Side-chain swaps in a minibinder against a Nocardiopsis protein

The target was an NAD(P)-binding domain-containing protein from Nocardiopsis.

Target sequence: MTTLVIGALGATGRLVVEALAAAGSSVAAGVHHPRQVNASSDRGSEHRLFDLTWEAEEMEKAFSGVDTVVNAAAARDISQAARVDRDGVITAMSTAQRAGVTRWIQISMAGVDRPEVLPGFLLSAAEAKREADERLATTGMEWTVIRPPWLTDAPAGGRVVLNDAGAGSLSRADLAGVVTASLQEPATINRTFEVASGPLPINVALAQLL

Starting binder sequence: MKISKKEFKEGKKILKEFRDNGPNPYAFAAANYYFEDAAKEIVKIIRKGKKEGKSLEEIKKELYEEFSSSSEDE

Here is the predicted structure of the unmutated complex.
């Protein structure tokens, strides 16, 4: 049983791959450039070519042997958010479900459902992510949508709060911990939540989603 | 429109200042996700405001208010 991480070479994706591998998961690190496929991983993960701009047929090959997907990808260019963060992700969700994937973790962002609080130049990107988050519920997979706030490069603290409006930041290391713990916590199945640094151990916070 | 390396560095600095001084987690989550492009957009907004006769400090104040006021979001 293999977990595919989309966007695995990004700042968040790298930490997700590390955390999943440390937890004993079989991980495929989704990389979008052929040069990256041959790079070795000292944590036992394989690199697998995957690109959110592909047609469904090409994506389907990358889902071979995959039961779980974690999407940690984001468009590098705001103007590409509709193409990558909406259309590409939606195509990937439906293709994954057809290929036998049963679990999808979507790393989204806080505020996609609150356009009135966002700077105007970010609205199209937030809308793209909101649309993809909403489509996930129609796929028939067991899904989780995680909406972190401002992400930092601070070390993991291991403590969070869920759904606390006004909470300000989360380390990428703790986000990776939330992803890993969500795979082990039934309370996260078919749930959307915001998460930030806070007072509760991650496992305690996630169990409260019931 | 091309943005110089100096302008891009200044845009990133302004975005970090907003992060450190602006308590609106939703605005900064969105900007963090597209951090380098957000910095470029800040530079474009500054250039536009200067063409409209605004000072840099006036433009930065308007941007900061947009990023900081989550509890007063109307």

All structures and outcomes here were computed by prediction, and none was measured in an experiment.

The first mutant carried the binder swaps A31V, N32R and D37E. A31 had grazed target L122, N32 had rested on target W150, and D37 had hydrogen-bonded to the backbone of target D77 and I78, close to the like charge of D77. Compared with the incumbent (the best design so far, here the start), the swaps produced looser predicted binding. No reliable pose emerged. Three larger side chains may have crowded the interface, and glutamate kept the negative charge.

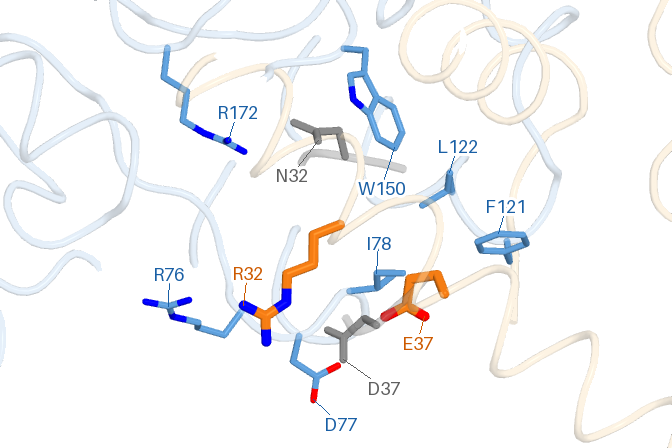
D37E and N32R overlaid on the earlier pose near target D77, I78 and W150, with old side chains gray, new ones orange and target residues blue. Dashes in these pictures mark polar contacts in a single prediction; the description keeps to bonds found in a majority of the models.

The next mutant combined R19A, A30T and D37K. R19 had lain against target W150, A30 against target M109, and D37 beside target D77 and I78. In the predictions it looked like a worse binder than the incumbent, and its placement was uncertain. Lysine should suit the acidic D77, but shortening residue 19 or adding a branch at 30 may have outweighed any benefit.

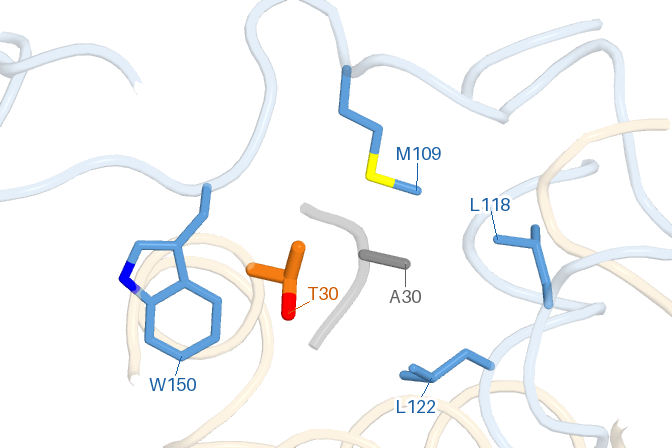
A30T overlaid on the earlier pose near target M109, L118 and L122.

N24D and N32R changed two binder amides, the first hydrogen-bonded to the backbone of target V117 and the second lying on target W150. Predicted binding after these swaps was reduced, with no dependable pose. Aspartate lacks the hydrogen-bond donor of asparagine, and arginine may have been too long for its site.

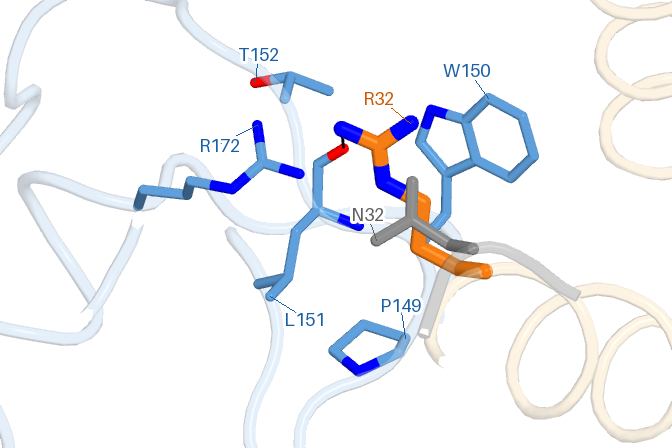
N32R near target W150, L151 and R172.

R19Y and F28M altered two residues that had touched target W150, while A38S altered one on target F121. Introduced together, they improved predicted binding, and this mutant became the incumbent. All three kept their partners, Y19 added a hydrogen bond to the backbone of target G168, and binder A29 reached target A110. Flexible methionine may have fitted the tryptophan better, but no swap was tested alone.

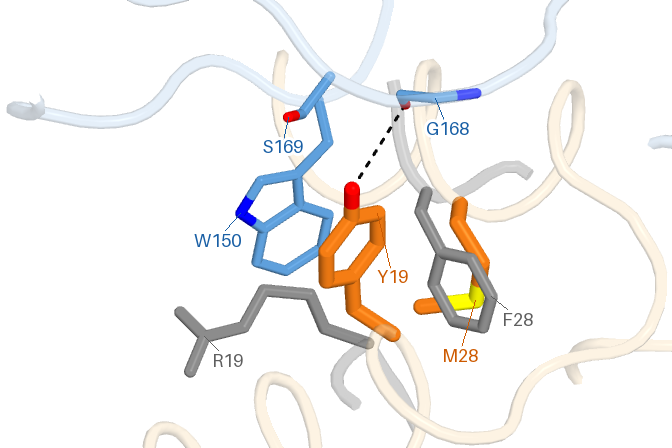
R19Y and F28M beside target W150, G168 and S169.

Y19R restored the binder's arginine, replacing the tyrosine that had touched target W150 and G168, and S71P changed a loop residue with no steady target contact. The pair produced tighter predicted binding than the incumbent and was carried forward. R19 still lay on W150 without the G168 bond, and P71 made no lasting contact. The contacts did not explain the gain, although proline may have stiffened the tail.

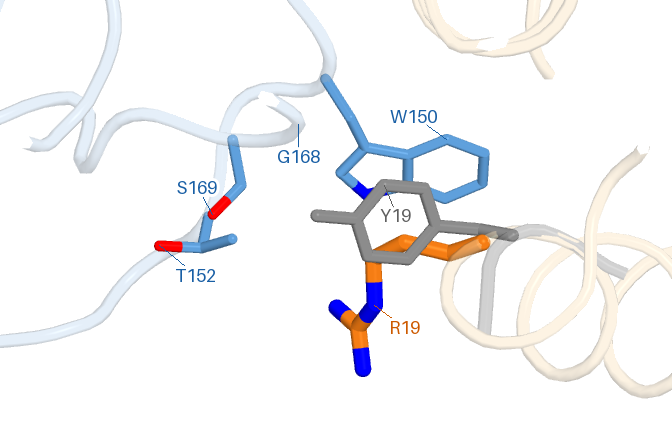
Y19R beside target W150, T152 and G168.

R19Y was then combined with Y33F and E65K. R19 had touched target W150, and E65 had no regular partner. Y33 had sat among target A74, M109 and K129, hydrogen-bonding to K129 and the backbone of target A73. The mutant looked like a worse binder than the incumbent in the model. Y19 regained the G168 bond, but F33, lacking a hydroxyl, lost both of its hydrogen bonds, and binder Y26 left target A165. These losses may have contributed.

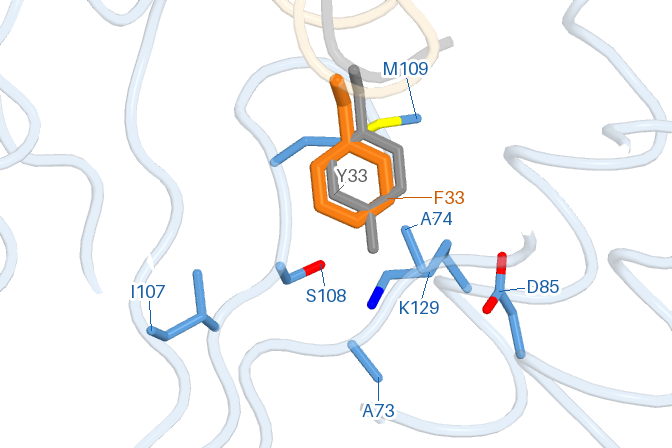
Y33F among target A73, A74, M109 and K129.

Another mutant carried L15N, N24S, S38G and S70L. L15 had contacted target W150, N24 had bonded to the backbone of target V117, S38 had met target F121, and S70 had brushed target E116. Predicted binding after these swaps was greatly reduced, and the binder could not be placed with confidence. Losing a nonpolar helix residue at 15 and putting glycine into the third helix could each have loosened the fold.

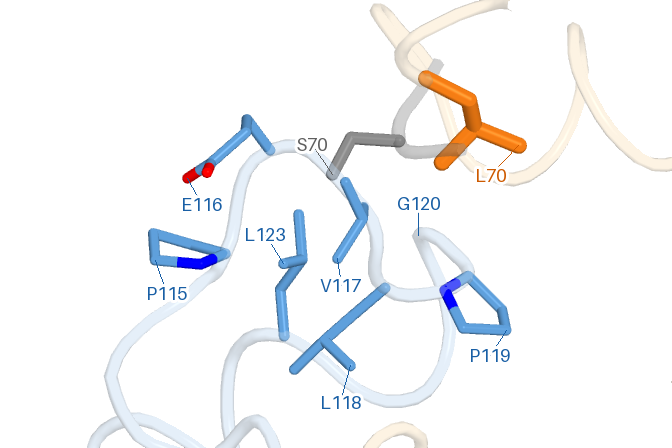
S70L overlaid on the earlier pose near target E116, V117 and P119.

R19Y and Y33F were next tried without E65K, again replacing the arginine on target W150 and the tyrosine bonded to target A73 and K129. The pair impaired predicted binding. F33 kept its packing without the hydrogen bonds, Y19 touched only W150, and binder Y26 again left target A165, although binder P71 reached target V117. E65K had therefore not been needed for the earlier decline.

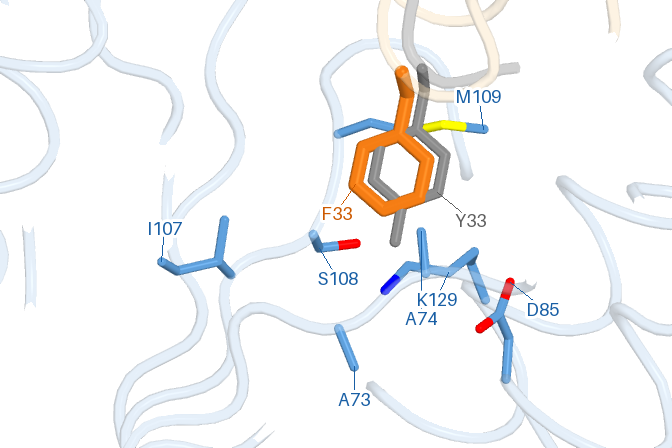
Y33F beside target A73, M109 and K129.

Y33F was also combined with D37A and E72S. Y33 had bonded to target A73 and K129, D37 had bonded to the backbone of target I78 near the acidic D77, and E72 had no stable contact. Compared with the incumbent, the swaps produced about equivalent predicted binding and were not kept. F33 added target S108, A37 stayed on I78, and binder N32 packed against target L151. Closer packing and relief of charge repulsion may have balanced the lost hydrogen bonds.

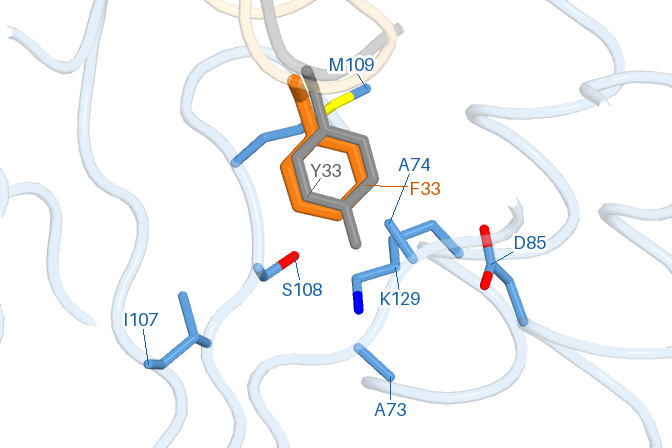
Y33F among target A74, S108, M109 and K129.

P25M, A29I and A31E all fell in the binder's second helix. P25 had skimmed target A165 and A167, A29 had fitted against target A110 and P149, and A31 had grazed target L122. The mutant looked like a far worse binder than the incumbent in the prediction, with no settled pose. This helix probably lay too close to the target for larger side chains, and glutamate would be a poor neighbor for leucine.

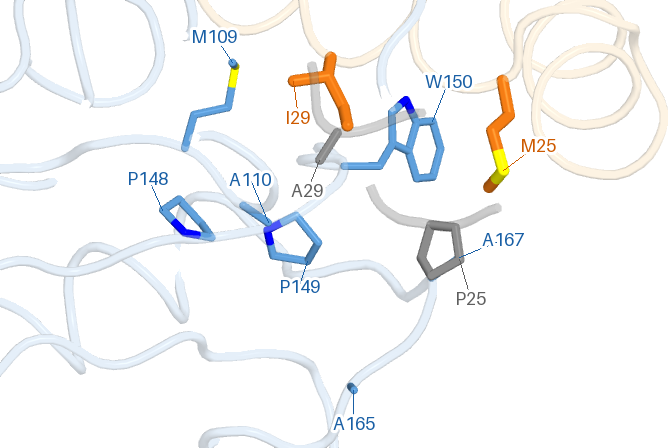
A29I and P25M near target A110, P149, A165 and A167.

D37A and E72S were then tested as a pair, removing the aspartate beside target D77 and I78 and a tail glutamate with no steady partner. Predicted binding was essentially unchanged, and the incumbent stayed. A37 touched both D77 and I78. Binder E66 gained contacts with target P119 and G120, while binder N24 lost its bond to target V117. The similar result with and without Y33F suggested that the hydroxyl at 33 mattered little in this background.

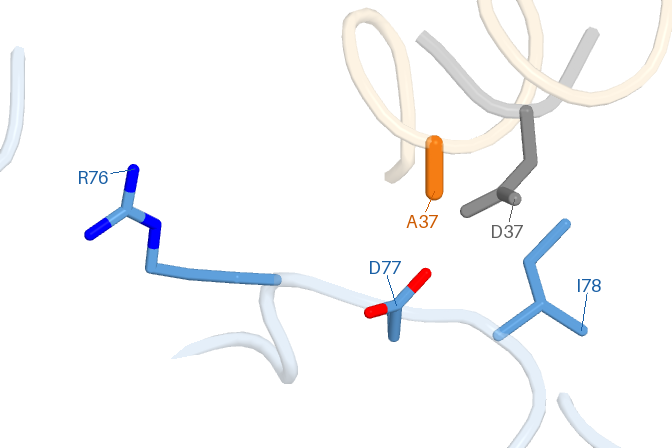
D37A beside target R76, D77 and I78.

Y26E, A29R and N32R placed charges along the second helix. Y26 had covered target A110, G111, V117 and A165 and hydrogen-bonded to target R114 and E194. A29 had met target A110 and P149, and N32 had lain on target W150 while bonding to the backbone of target L151. The swaps severely impaired predicted binding and left no trustworthy pose. Glutamate could hardly replace the ring's packing and might repel E194, while the arginines probably lacked room.

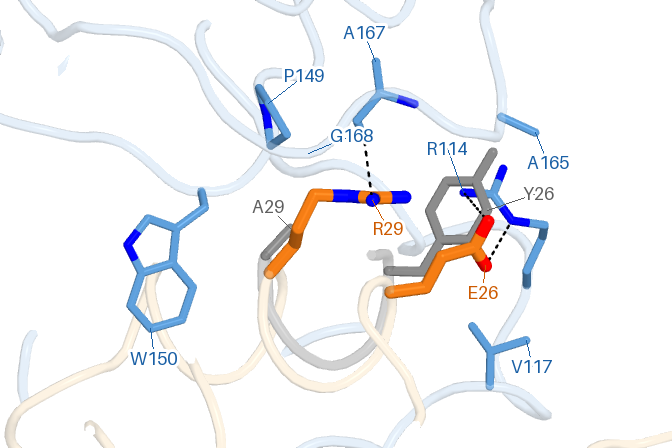
Y26E and A29R near target R114, V117, P149 and A165.

R19I and Y33F again changed the binder's arginine on target W150 and its tyrosine between target A73 and K129. They produced looser predicted binding than the incumbent. I19 touched W150, but binder M28 and F35 no longer did, and F33 made no hydrogen bonds. Branched isoleucine may have disturbed the cluster around the tryptophan, though its effect was not separated from that of Y33F.

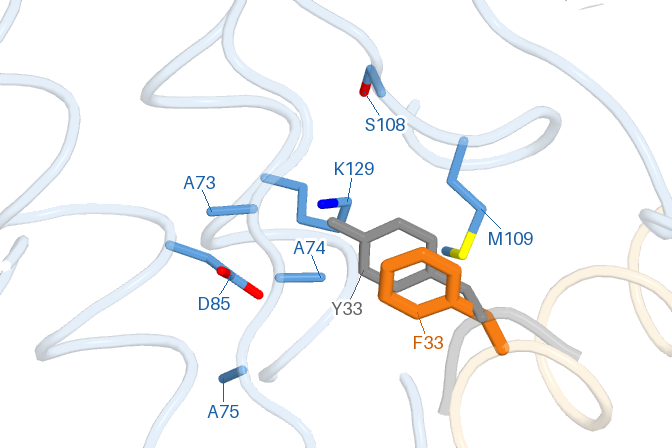
Y33F beside target A73, A74, M109 and K129.

F8K, in the first helix, was combined with Y33F, D37A and E72S. F8 and E72 had no consistent target contact, Y33 had bonded to target A73 and K129, and D37 to target I78. This mutant looked like a better binder in the model and became the incumbent. F33 reached target S108, A37 lay on target D77 and I78, and binder R19 bonded to the backbone of target G168, while binder N24 lost its bond to target V117. The other three swaps had been neutral together, so F8K appeared to make the difference. K8 had no steady contact either, which suggested an indirect effect, perhaps on the binder's fold.

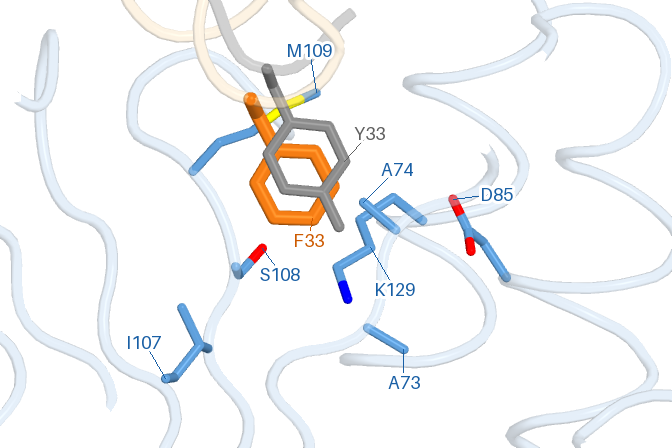
Y33F among target A74, S108, M109 and K129.

R19Y was next joined by N21K and V43A. R19 had lain on target W150 and bonded to target G168, whereas N21 and V43 had no lasting partners. Predicted binding after these swaps was improved, and all three were carried forward. Y19 kept W150 but not the G168 bond, and K21 and A43 made no steady contact, so the contacts offered no explanation. Tyrosine at 19 had appeared in both gains and losses, suggesting that its value depended on the accompanying swaps.

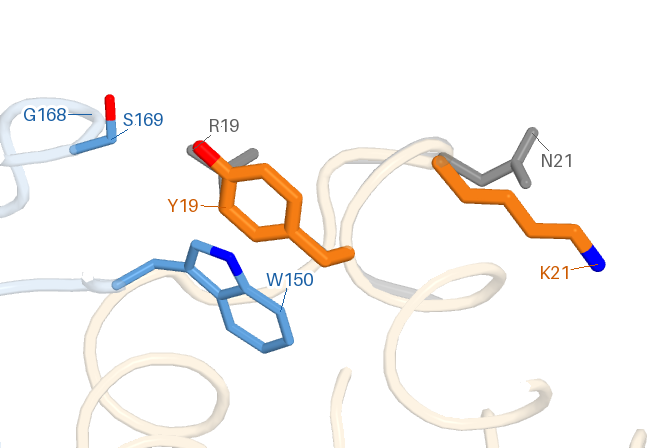
R19Y and N21K with target W150, G168 and S169.

A further mutant carried Y19E, M28L, Y34L and S69E. Y19 and M28 had touched target W150, and S69 had brushed target E116 and V117. Y34 had nestled among target A74, I78, M109, L122 and A125 and hydrogen-bonded to target D85. The swaps greatly impaired predicted binding, and no clear pose was found. Leucine could not supply the D85 bond and probably underfilled that pocket, while the glutamates may have suited neither W150 nor the acidic E116.

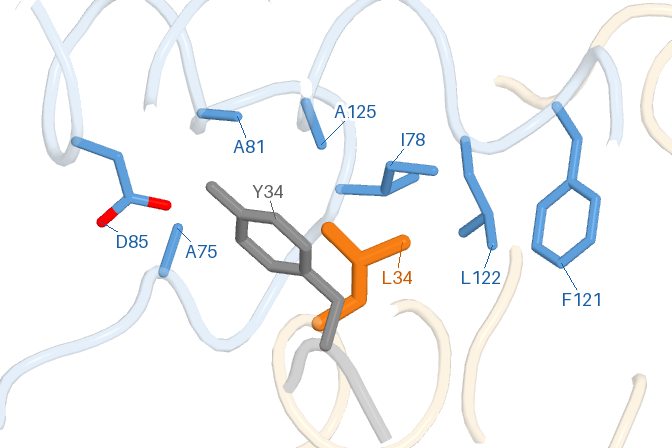
Y34L among target I78, D85, L122 and A125.

N32K and E41G replaced an asparagine that had touched target W150 and bonded to the backbone of target L151, and a glutamate that had lain across target I78 and F121. They produced much looser predicted binding than the incumbent, without a convincing pose. Every mutant with a long, positive side chain at 32 had fared poorly, though always alongside other swaps. Glycine at 41 also removed packing and may have weakened the third helix.

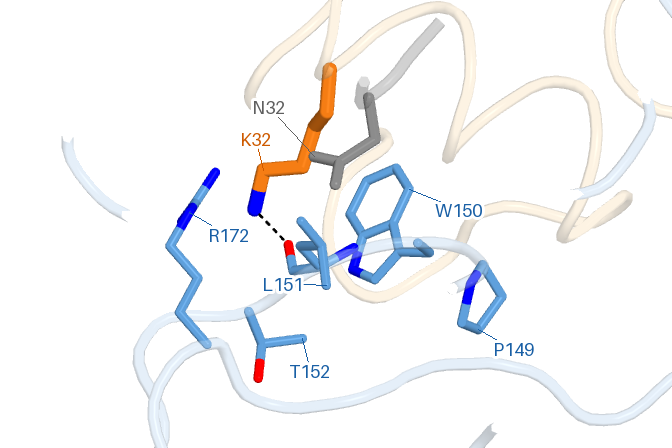
N32K near target W150, L151 and R172.

P25S, Y26F, F33H and A37D were tested together. P25 had touched target G166, Y26 had bonded to target R114 and E194, F33 had sat among target A74, S108, M109 and K129, and A37 had rested on target D77 and I78. In the prediction the mutant looked like a far worse binder than the incumbent. S25 only grazed target A167, and F26 kept much of its packing but lost both hydrogen bonds. H33 stayed on M109 but shifted to bond with the backbone of target P148 and P149, and D37 restored the like charge beside D77. The lost bonds at 26 and the vacated site at 33 were plausible causes, but neither was isolated.

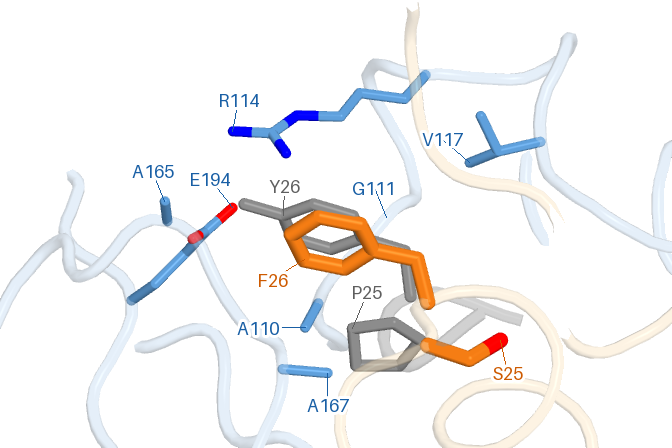
Y26F and P25S near target R114, A165, A167 and E194.

The best design overall was the incumbent reached with R19Y, N21K and V43A. It differed from the start by F8K, R19Y, N21K, F28M, Y33F, D37A, A38S, V43A, S71P and E72S. Its predicted binding was far better, and its modelled interface was confident.

Final binder sequence: MKISKKEKKEGKKILKEFYDKGPNPYAMAAANFYFEASAKEIAKIIRKGKKEGKSLEEIKKELYEEFSSSPSDE

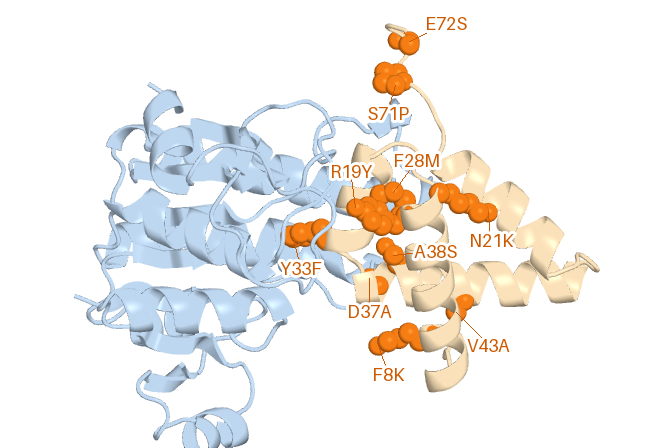
The whole final complex, with the target pale blue, the binder pale orange and side chains that differ from the start as orange spheres.

The predictions favored a closely fitted second helix with three aromatic anchors in and just after it. These were binder Y26, bonding to target R114 and E194; phenylalanine or tyrosine at 33, against target M109 and K129; and Y34, filling a largely nonpolar pocket and bonding to target D85. Between them, small residues were favored at 29 and 30, with asparagine at 32 for the backbone of target L151.

Target W150 was covered by binder M28, N32, F35 and either tyrosine or arginine at 19. Target F121 was met by a small residue at 38, the side chain of E41, and the nonpolar I42, I45, L63 and F67. Beside target D77, alanine at 37 served about as well as aspartate, and binder K40 supplied a salt bridge.

The predictions disfavored mutants with bulky or charged residues at 29 to 32, glycine in the third helix, or replacements for Y26 or Y34, although these changes were only tested in combinations. Positions away from the interface, notably 8, also appeared to matter.